Swaps in a nanobody against a Lactobacillales aminotransferase

The target was an aminotransferase class I/II-fold pyridoxal phosphate-dependent enzyme from Lactobacillales, possibly a single domain of it.

Target sequence: MDAQYIKRRDYMYKQLTEMGFECSQPMGAFYIFAKIPPFLDQDDNKLIYQLANEAKVAVTAGSNFGNKGGEGYLRFSYATSIEQIKEGMDRLAEFCKKEQNNA

Starting nanobody, numbered sequentially rather than by an antibody scheme: QVQLVESGGGLVQPRGSLRLSCAASGFTFSDYAMSWYRQAPGKEREMVSTIGSIYGITNYSDSVKGRFTISRDNAKNTVYLHMNSLKPEDTAVYYCNAQFPYETPWGQGTQVTVSS

Folding the sequences together gives this model.
Amino acid sequence: MDAQYIKRRDYMYKQLTEMGFECSQPMGAFYIFAKIPPFLDQDDNKLIYQLANEAKVAVTAGSNFGNKGGEGYLRFSYATSIEQIKEGMDRLAEFCKKEQNNA
Amino acid sequence: QVQLVESGGGLVQPRGSLRLSCAASGFTFSDYAMSWYRQAPGKEREMVSTIGSIYGITNYSDSVKGRFTISRDNAKNTVYLHMNSLKPEDTAVYYCNAQFPYETPWGQGTQVTVSS
Repeated sequence: MDAQYIKRRDYMYKQLTEMGFECSQPMGAFYIFAKIPPFLDQDDNKLIYQLANEAKVAVTAGSNFGNKGGEGYLRFSYATSIEQIKEGMDRLAEFCKKEQNNA
Repeated sequence: QVQLVESGGGLVQPRGSLRLSCAASGFTFSDYAMSWYRQAPGKEREMVSTIGSIYGITNYSDSVKGRFTISRDNAKNTVYLHMNSLKPEDTAVYYCNAQFPYETPWGQGTQVTVSS
């Protein structure tokens, strides 16, 4: 994994853990697999639609990977520009802050 | 040489209270989200609570929500877990952790035992 992907990965990992996502240690893939924090909808398929509509953030549901371990997880790609990652993380953080205040 | 030192555990009666502390060193404490986990005998380690450093977001498992409060003091490089209304099922070794993207540093833990 080259230095640009490591920087993007580490930035995204930090942001997600700051929001309360429980992230697995990255193993050289182009995504982070993250357990949904308890204050968000635990139905990953519903949550991705909510994120798209309310936060304008496109994320993949963990259950789409076919094994039982995927439910209640999201997959975040860091194979995009750092600018797009920063914008996505800012939108997600605002969404998380709103949802925590409503819980 | 990241170090995390948990303290404040002990034997307590049901409905009692304890405050756990975690002293952190070897990294820039204020840059990282911190968490508490616990592990009961024969069970997997489970998340109890998390606290961020940027957005003011705190997080609790359903089993402890409303009873436990996480806090941090960045000047002291310390994260706390205030535990109220303790139950026998809270009996476990409690660990704090910093959320690193490569390796999860673990301390020795502190034993909490709630008598039945």

Every structure and binding outcome described here was computed, and none was measured.

Design 1. The binder received I54->H/N59->Y/Y102->S. I54 had packed on target E18, N59 had hydrogen-bonded to the target's G20 backbone and touched P38 and F39, and Y102 had grazed target Q25. Relative to the starting design, the first incumbent, these swaps were predicted to strongly disfavor complex formation. No reliable pose emerged. Larger rings may have crowded CDR2, but no single swap could be blamed.

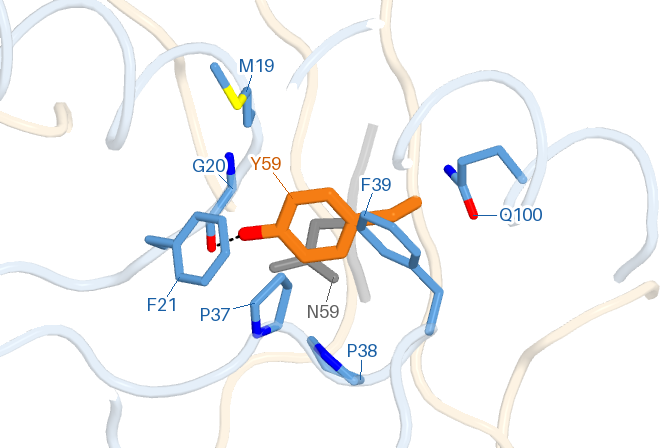
N59->Y near target G20, P38 and F39, with the old side chain gray, the new one orange and target residues blue. Throughout, dashed lines are the polar contacts of just the one model drawn; the discussion ignores those that don't recur across predictions.

Design 2. In A33->H/I57->Y/T104->I, A33 had rested on target T17 and E18, I57 had lain against target M19, F39, C96, K97 and Q100, and T104 had made no lasting contact. The modelled variant engaged the target far less strongly than the incumbent. Its placement was uncertain, perhaps because aromatic rings overfilled the spaces at 33 or 57.

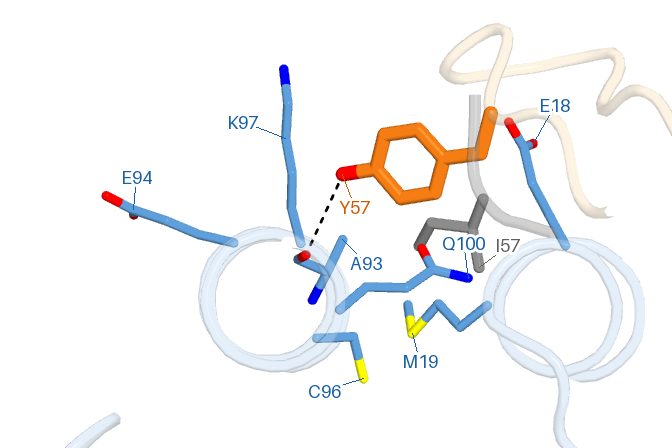
I57->Y beside target M19, C96, K97 and Q100.

Design 3. A33->K/Q99->L changed two residues that touched target T17, with A33 also bonding to target E18 through its backbone. With these swaps made, binding was expected to be much poorer. No dependable complex formed. Lysine might seem a natural partner for glutamate, but so close an approach may have left no room for it, and leucine's share was unknown.

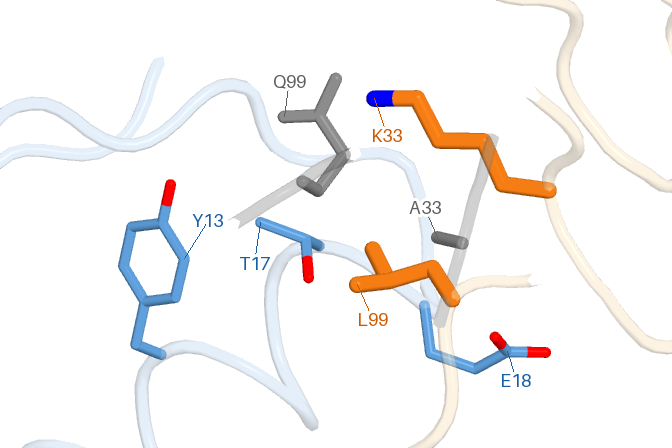
A33->K/Q99->L with target Y13, T17 and E18.

Design 4. G56->Y/T58->N/Y102->Q replaced a glycine that brushed target Q100, a threonine whose backbone bonded to that same residue, and the tyrosine near target Q25. These swaps in the binder greatly weakened predicted binding. The model found no convincing arrangement. The few old contacts explained little, though the CDR2 turn may have needed glycine's flexibility.

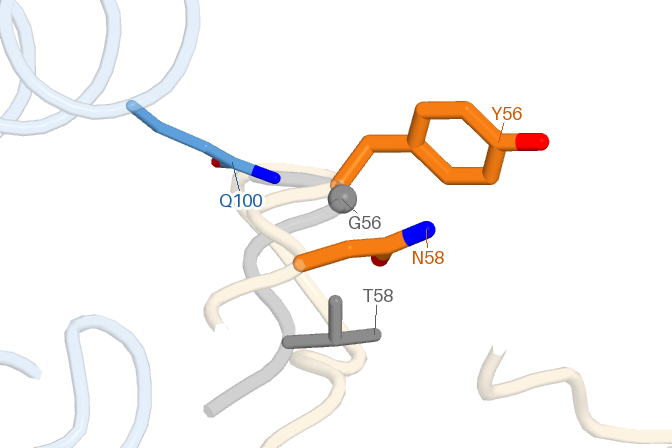
T58->N and G56->Y near target Q100.

Design 5. S53->K altered a CDR2 serine that had hydrogen-bonded to target E18 through both backbone and side chain. Introduced into this binder, it was a large setback for predicted binding. The nanobody could not be placed with confidence. Lysine was probably too long for the site, despite a charge complementary to E18.

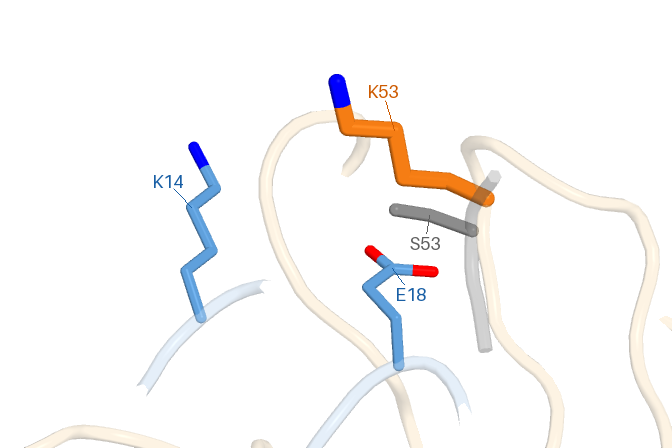
S53->K beside target K14 and E18.

Design 6. In Y32->R/S53->V/Q99->R, Y32 had only skimmed target K14 and E18, S53 had bonded to target E18, and Q99 had leaned on target T17. Relative to the incumbent, the modelled swaps favored complex formation, and all were carried forward. R99 kept the T17 contact, bonded to the target's F21 backbone and formed a salt bridge with E22. V53 kept only the backbone bond, so serine's hydroxyl appeared dispensable. R32 sat near the like-charged target K14, while binder A33 and N59 lost their packing on target T17 and P38, respectively. R99 was the likeliest source of the gain, though it was not isolated.

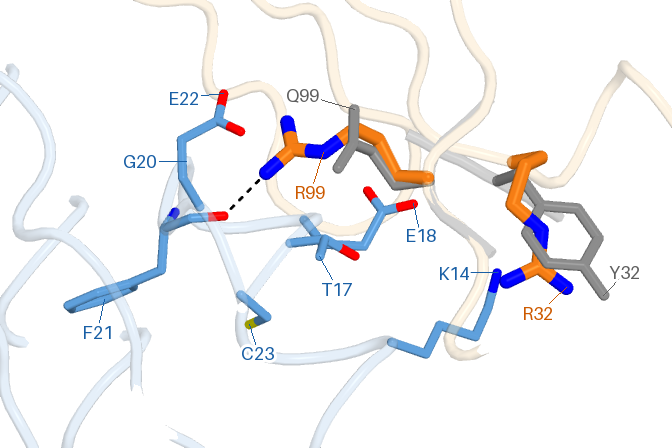
Q99->R and Y32->R with target K14, T17, F21 and E22.

Design 7. F100->R changed a CDR3 residue whose backbone had bonded to target Y13. This variant was predicted to engage the target much less strongly than the incumbent. It gave no trustworthy pose. A backbone bond alone could not explain that, but the ring may have supported the loop's shape.

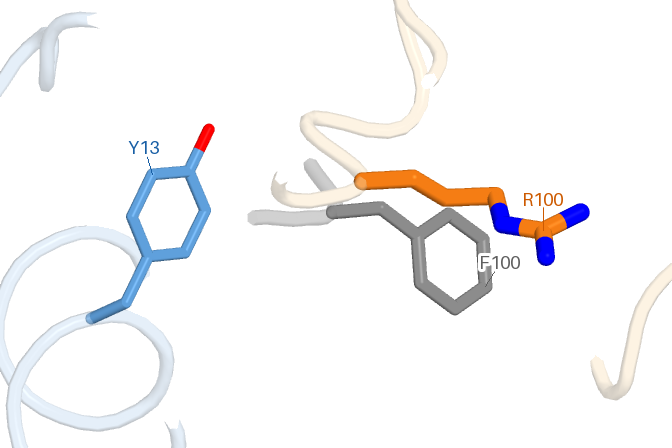
F100->R next to target Y13.

Design 8. R32->Y/I57->F/P101->L involved the arginine near target K14, the isoleucine on target M19, F39 and K97, and a proline contacting target Y13 and Q25. With these swaps, binding was computed to be far poorer. No clear binding mode remained. Tyrosine had been tolerated at 32 initially, so suspicion fell on a bulkier 57 or the loss of proline's rigidity.

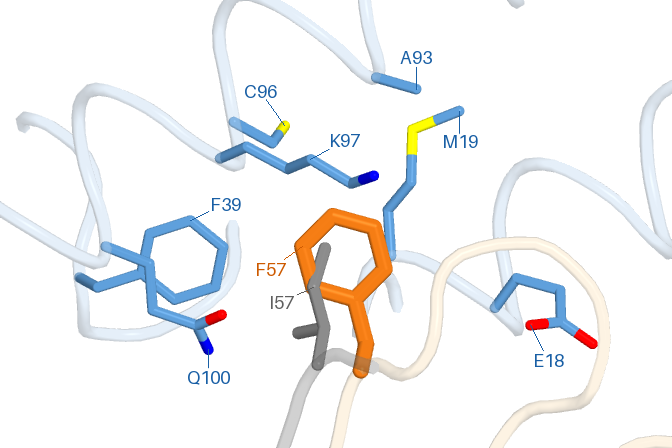
I57->F among target M19, F39 and K97.

Design 9. I57->R alone replaced the isoleucine nestled against target M19, F39 and K97. This swap in the binder sharply weakened predicted binding. The pose became unreliable. A long, positive side chain probably suited neither the greasy methionine and phenylalanine nor the neighboring lysine.

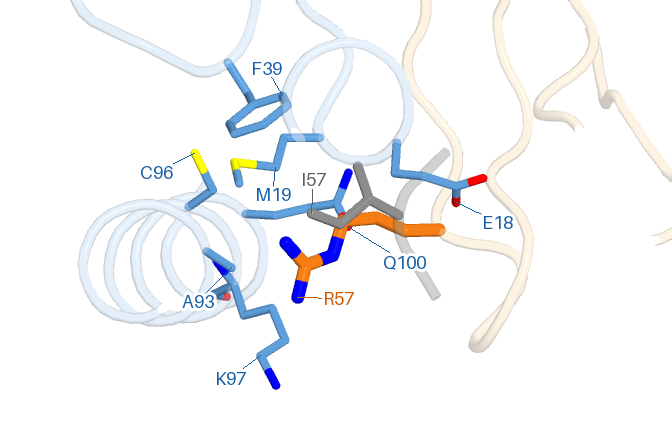
I57->R overlaid on the incumbent's pose, near target M19, F39 and K97.

Design 10. In V53->A/R99->I, V53 had made a backbone bond to target E18, and R99 had engaged target T17, F21 and E22. Introduced together, the swaps were a setback for predicted binding. A53 retained its bond, whereas I99 packed on target Y13 and T17 without any polar links. Binder N59 regained target P38, but binder Y37 lost its packing on target E22. The missing salt bridge and F21 bond were the likeliest cost.

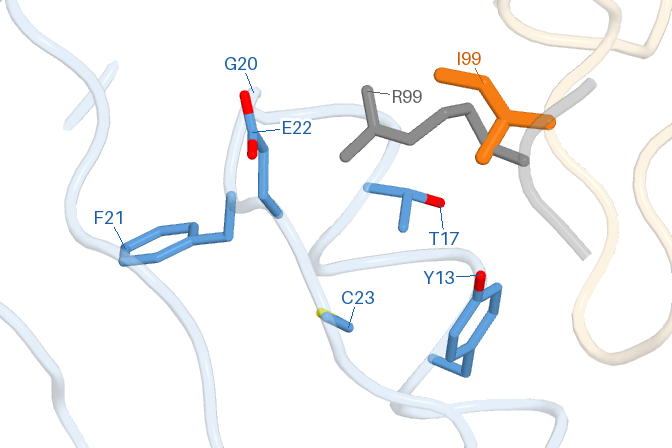
R99->I with target Y13, T17, F21 and E22.

Design 11. N59->V changed a CDR2 asparagine that by then touched only target F39. Relative to the incumbent, it favored complex formation in the prediction and was kept. V59 packed on both P38 and F39 of the target. A compact hydrocarbon side chain probably matched these nonpolar rings better than an amide had.

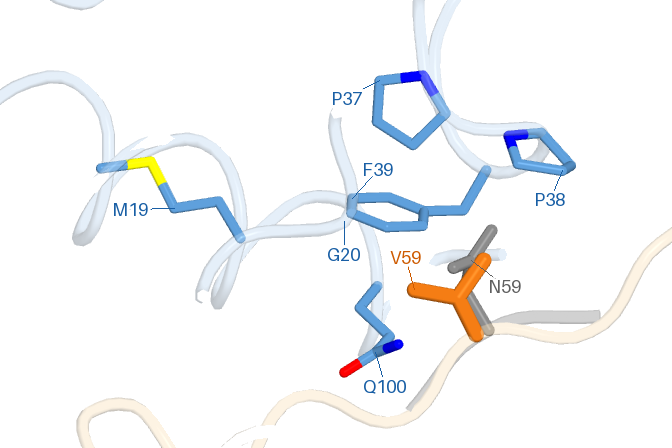
N59->V beside target P38 and F39.

Design 12. T50->A/G52->E/G56->D altered three CDR2 residues that had lightly touched target T17, E18 and Q100, respectively. The modelled variant engaged the target far less strongly than the incumbent. No credible complex was found. E52 may have repelled target E18, and losing the glycines may have strained the loop.

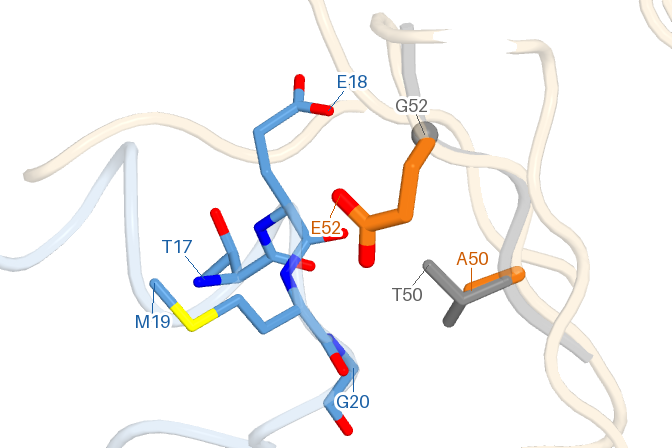
G52->E and T50->A overlaid on the incumbent's pose, near target T17 and E18.

Design 13. Y55->R replaced a CDR2 tyrosine that had bonded to target Q15 and packed on E18, M19 and A93. With this swap, binding was expected to be much poorer. R55 nevertheless kept the Q15 bond and A93 contact, adding a backbone bond to E18 and a salt bridge with target D90. Despite some gains elsewhere, binder I57 left target M19 and F39, and binder A33 lost its backbone bond to target E18. The new salt bridge apparently could not repay the loss of the ring's packing and these neighboring contacts.

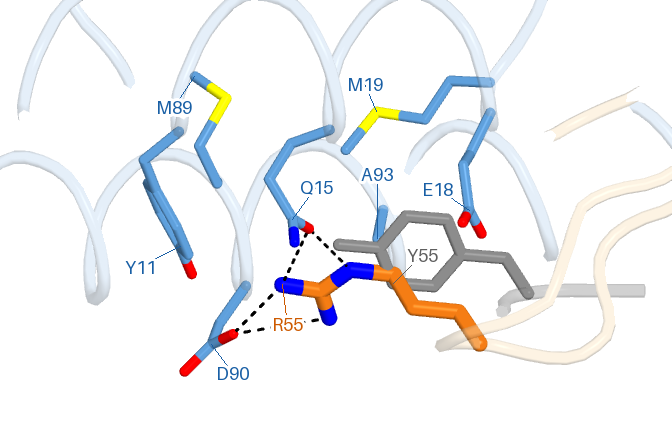
Y55->R with target Q15, E18, M19, D90 and A93.

Design 14. Y55->N/F100->Y changed that same tyrosine and the phenylalanine whose backbone bonded to target Y13. These swaps in the binder severely weakened computed binding. No pose could be trusted. Asparagine was probably too small to cover target M19 and A93, although the added hydroxyl at 100 could also have mattered.

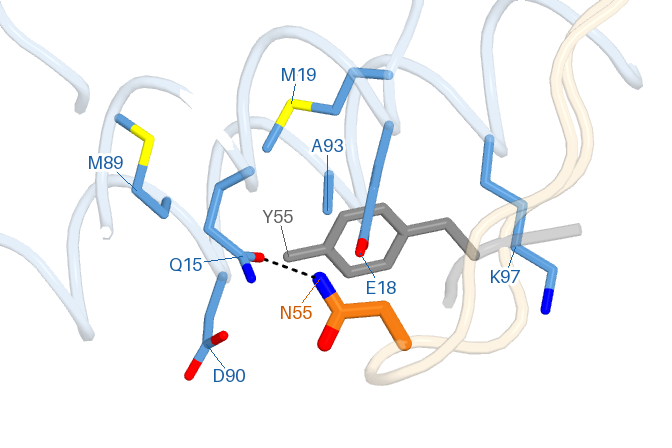
Y55->N near target Q15, M19 and A93.

Design 15. In D31->T/V59->D/F100->I, the backbones of D31 and F100 had bonded to target K14 and Y13, and V59 had covered target P38 and F39. Introduced into the incumbent, the trio was a major setback for predicted binding. The binder's position was unresolved. A carboxylate against nonpolar rings was one plausible cause, and losing the ring at 100 was another.

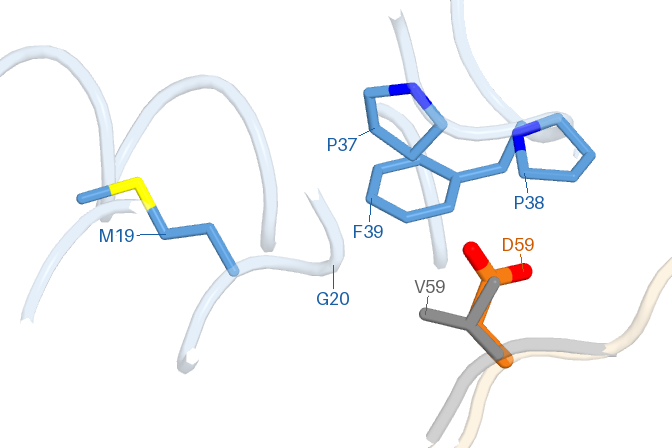
V59->D overlaid on the incumbent's pose, beside target P38 and F39.

Design 16. R32->W/A33->G changed two CDR1 residues, the arginine near target K14 and the alanine whose backbone bonded to target E18. Relative to the incumbent, the pair was predicted to favor complex formation, and both swaps were retained. W32 packed on K14, G33 preserved the E18 bond, and binder R99 gained a bond to the target's T17 backbone. Tryptophan probably replaced charge repulsion with a broad surface for lysine to lie on, and glycine may have allowed a closer approach. Their contributions were not separated.

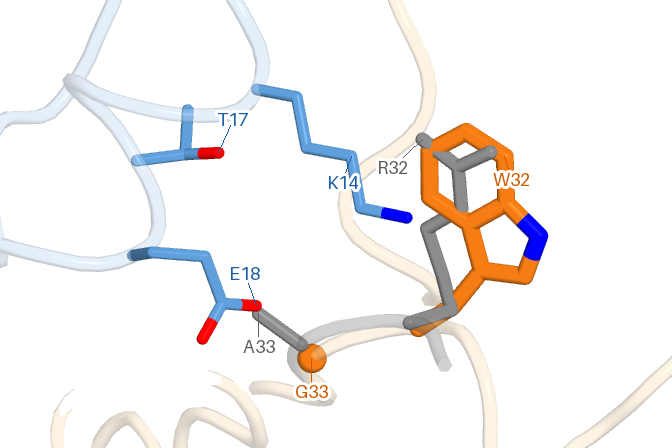
R32->W/A33->G with target K14, T17 and E18.

Design 17. In I57->R/V59->N/P101->L, I57 had packed on target M19, F39, K97 and Q100, V59 on target P38 and F39, and P101 on target D10 and Y13. The variant was computed to engage the target far less strongly than the incumbent. It had no well-defined pose. Arginine at 57 may have been enough, as in design 9, and asparagine at 59 undid an earlier gain.

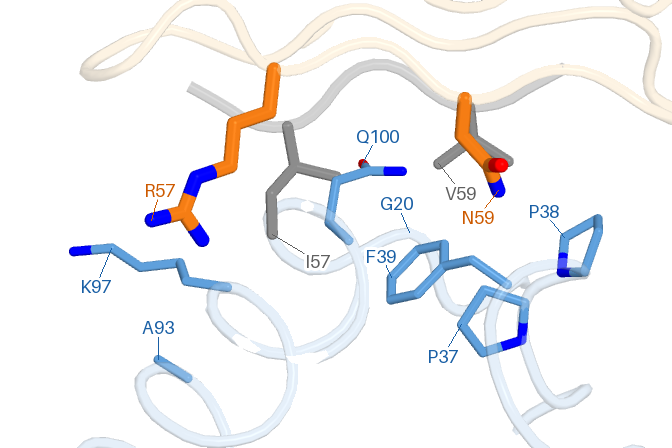
I57->R and V59->N overlaid on the incumbent's pose, near target P38, F39, K97 and Q100.

Design 18. Y55->D replaced the tyrosine bonded to target Q15 and lying across E18, M19, A93 and K97. With this swap made, predicted binding was far poorer. The model offered no reliable complex. Aspartate put a negative charge near E18 and, like arginine and asparagine before it, lacked the ring this site seemed to need.

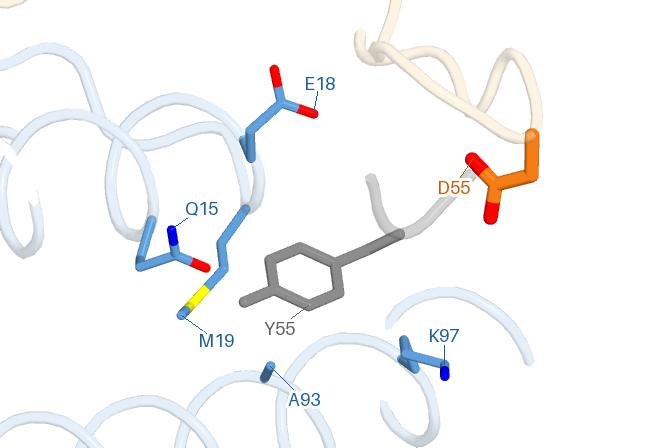
Y55->D overlaid on the incumbent's pose, near target Q15, E18, M19 and K97.

The best binder overall was design 16, which differed from the start by Y32->W/A33->G/S53->V/N59->V/Q99->R. Its interface was modelled with confidence, and its predicted binding was far better than the starting design's.

Final sequence: QVQLVESGGGLVQPRGSLRLSCAASGFTFSDWGMSWYRQAPGKEREMVSTIGVIYGITVYSDSVKGRFTISRDNAKNTVYLHMNSLKPEDTAVYYCNARFPYETPWGQGTQVTVSS

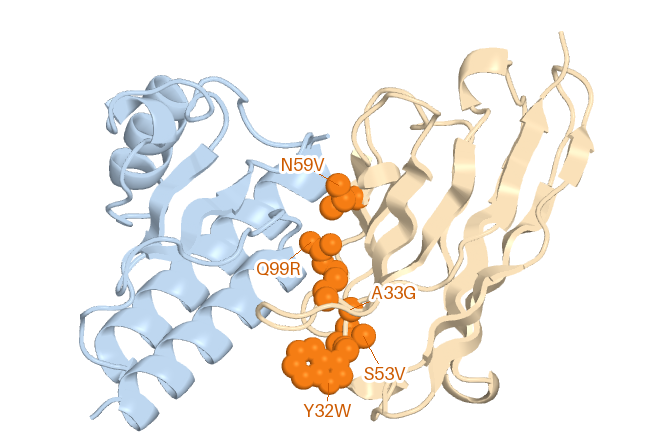
The whole final complex, with the target pale blue, the binder pale orange and side chains that differ from the start as orange spheres.

For this target, the predictions favored a close fit along the helix carrying Y13 to M19. Backbone bonds from binder 33, 53 and 54 held target E18, with small side chains at 33 and 53, while those from binder 31 and 100 held target K14 and Y13. Binder Y55 supplied a ring over target M19 and A93, and the compact, nonpolar I57 and V59 covered target M19, P38 and F39. Binder R99 reached target E22, alongside framework Y37 and M47, and bonded to the T17 and F21 backbones. W32 suited target K14, although support for it and for R99 came from combined swaps.

The predictions disfavored lysine at binder 53, arginine at 57 or 100, and replacing Y55, even when that gained a salt bridge. Less certainly, they argued against bulk at 33, rings at 57, a ring or acid at 59, and giving up G52, G56 or P101.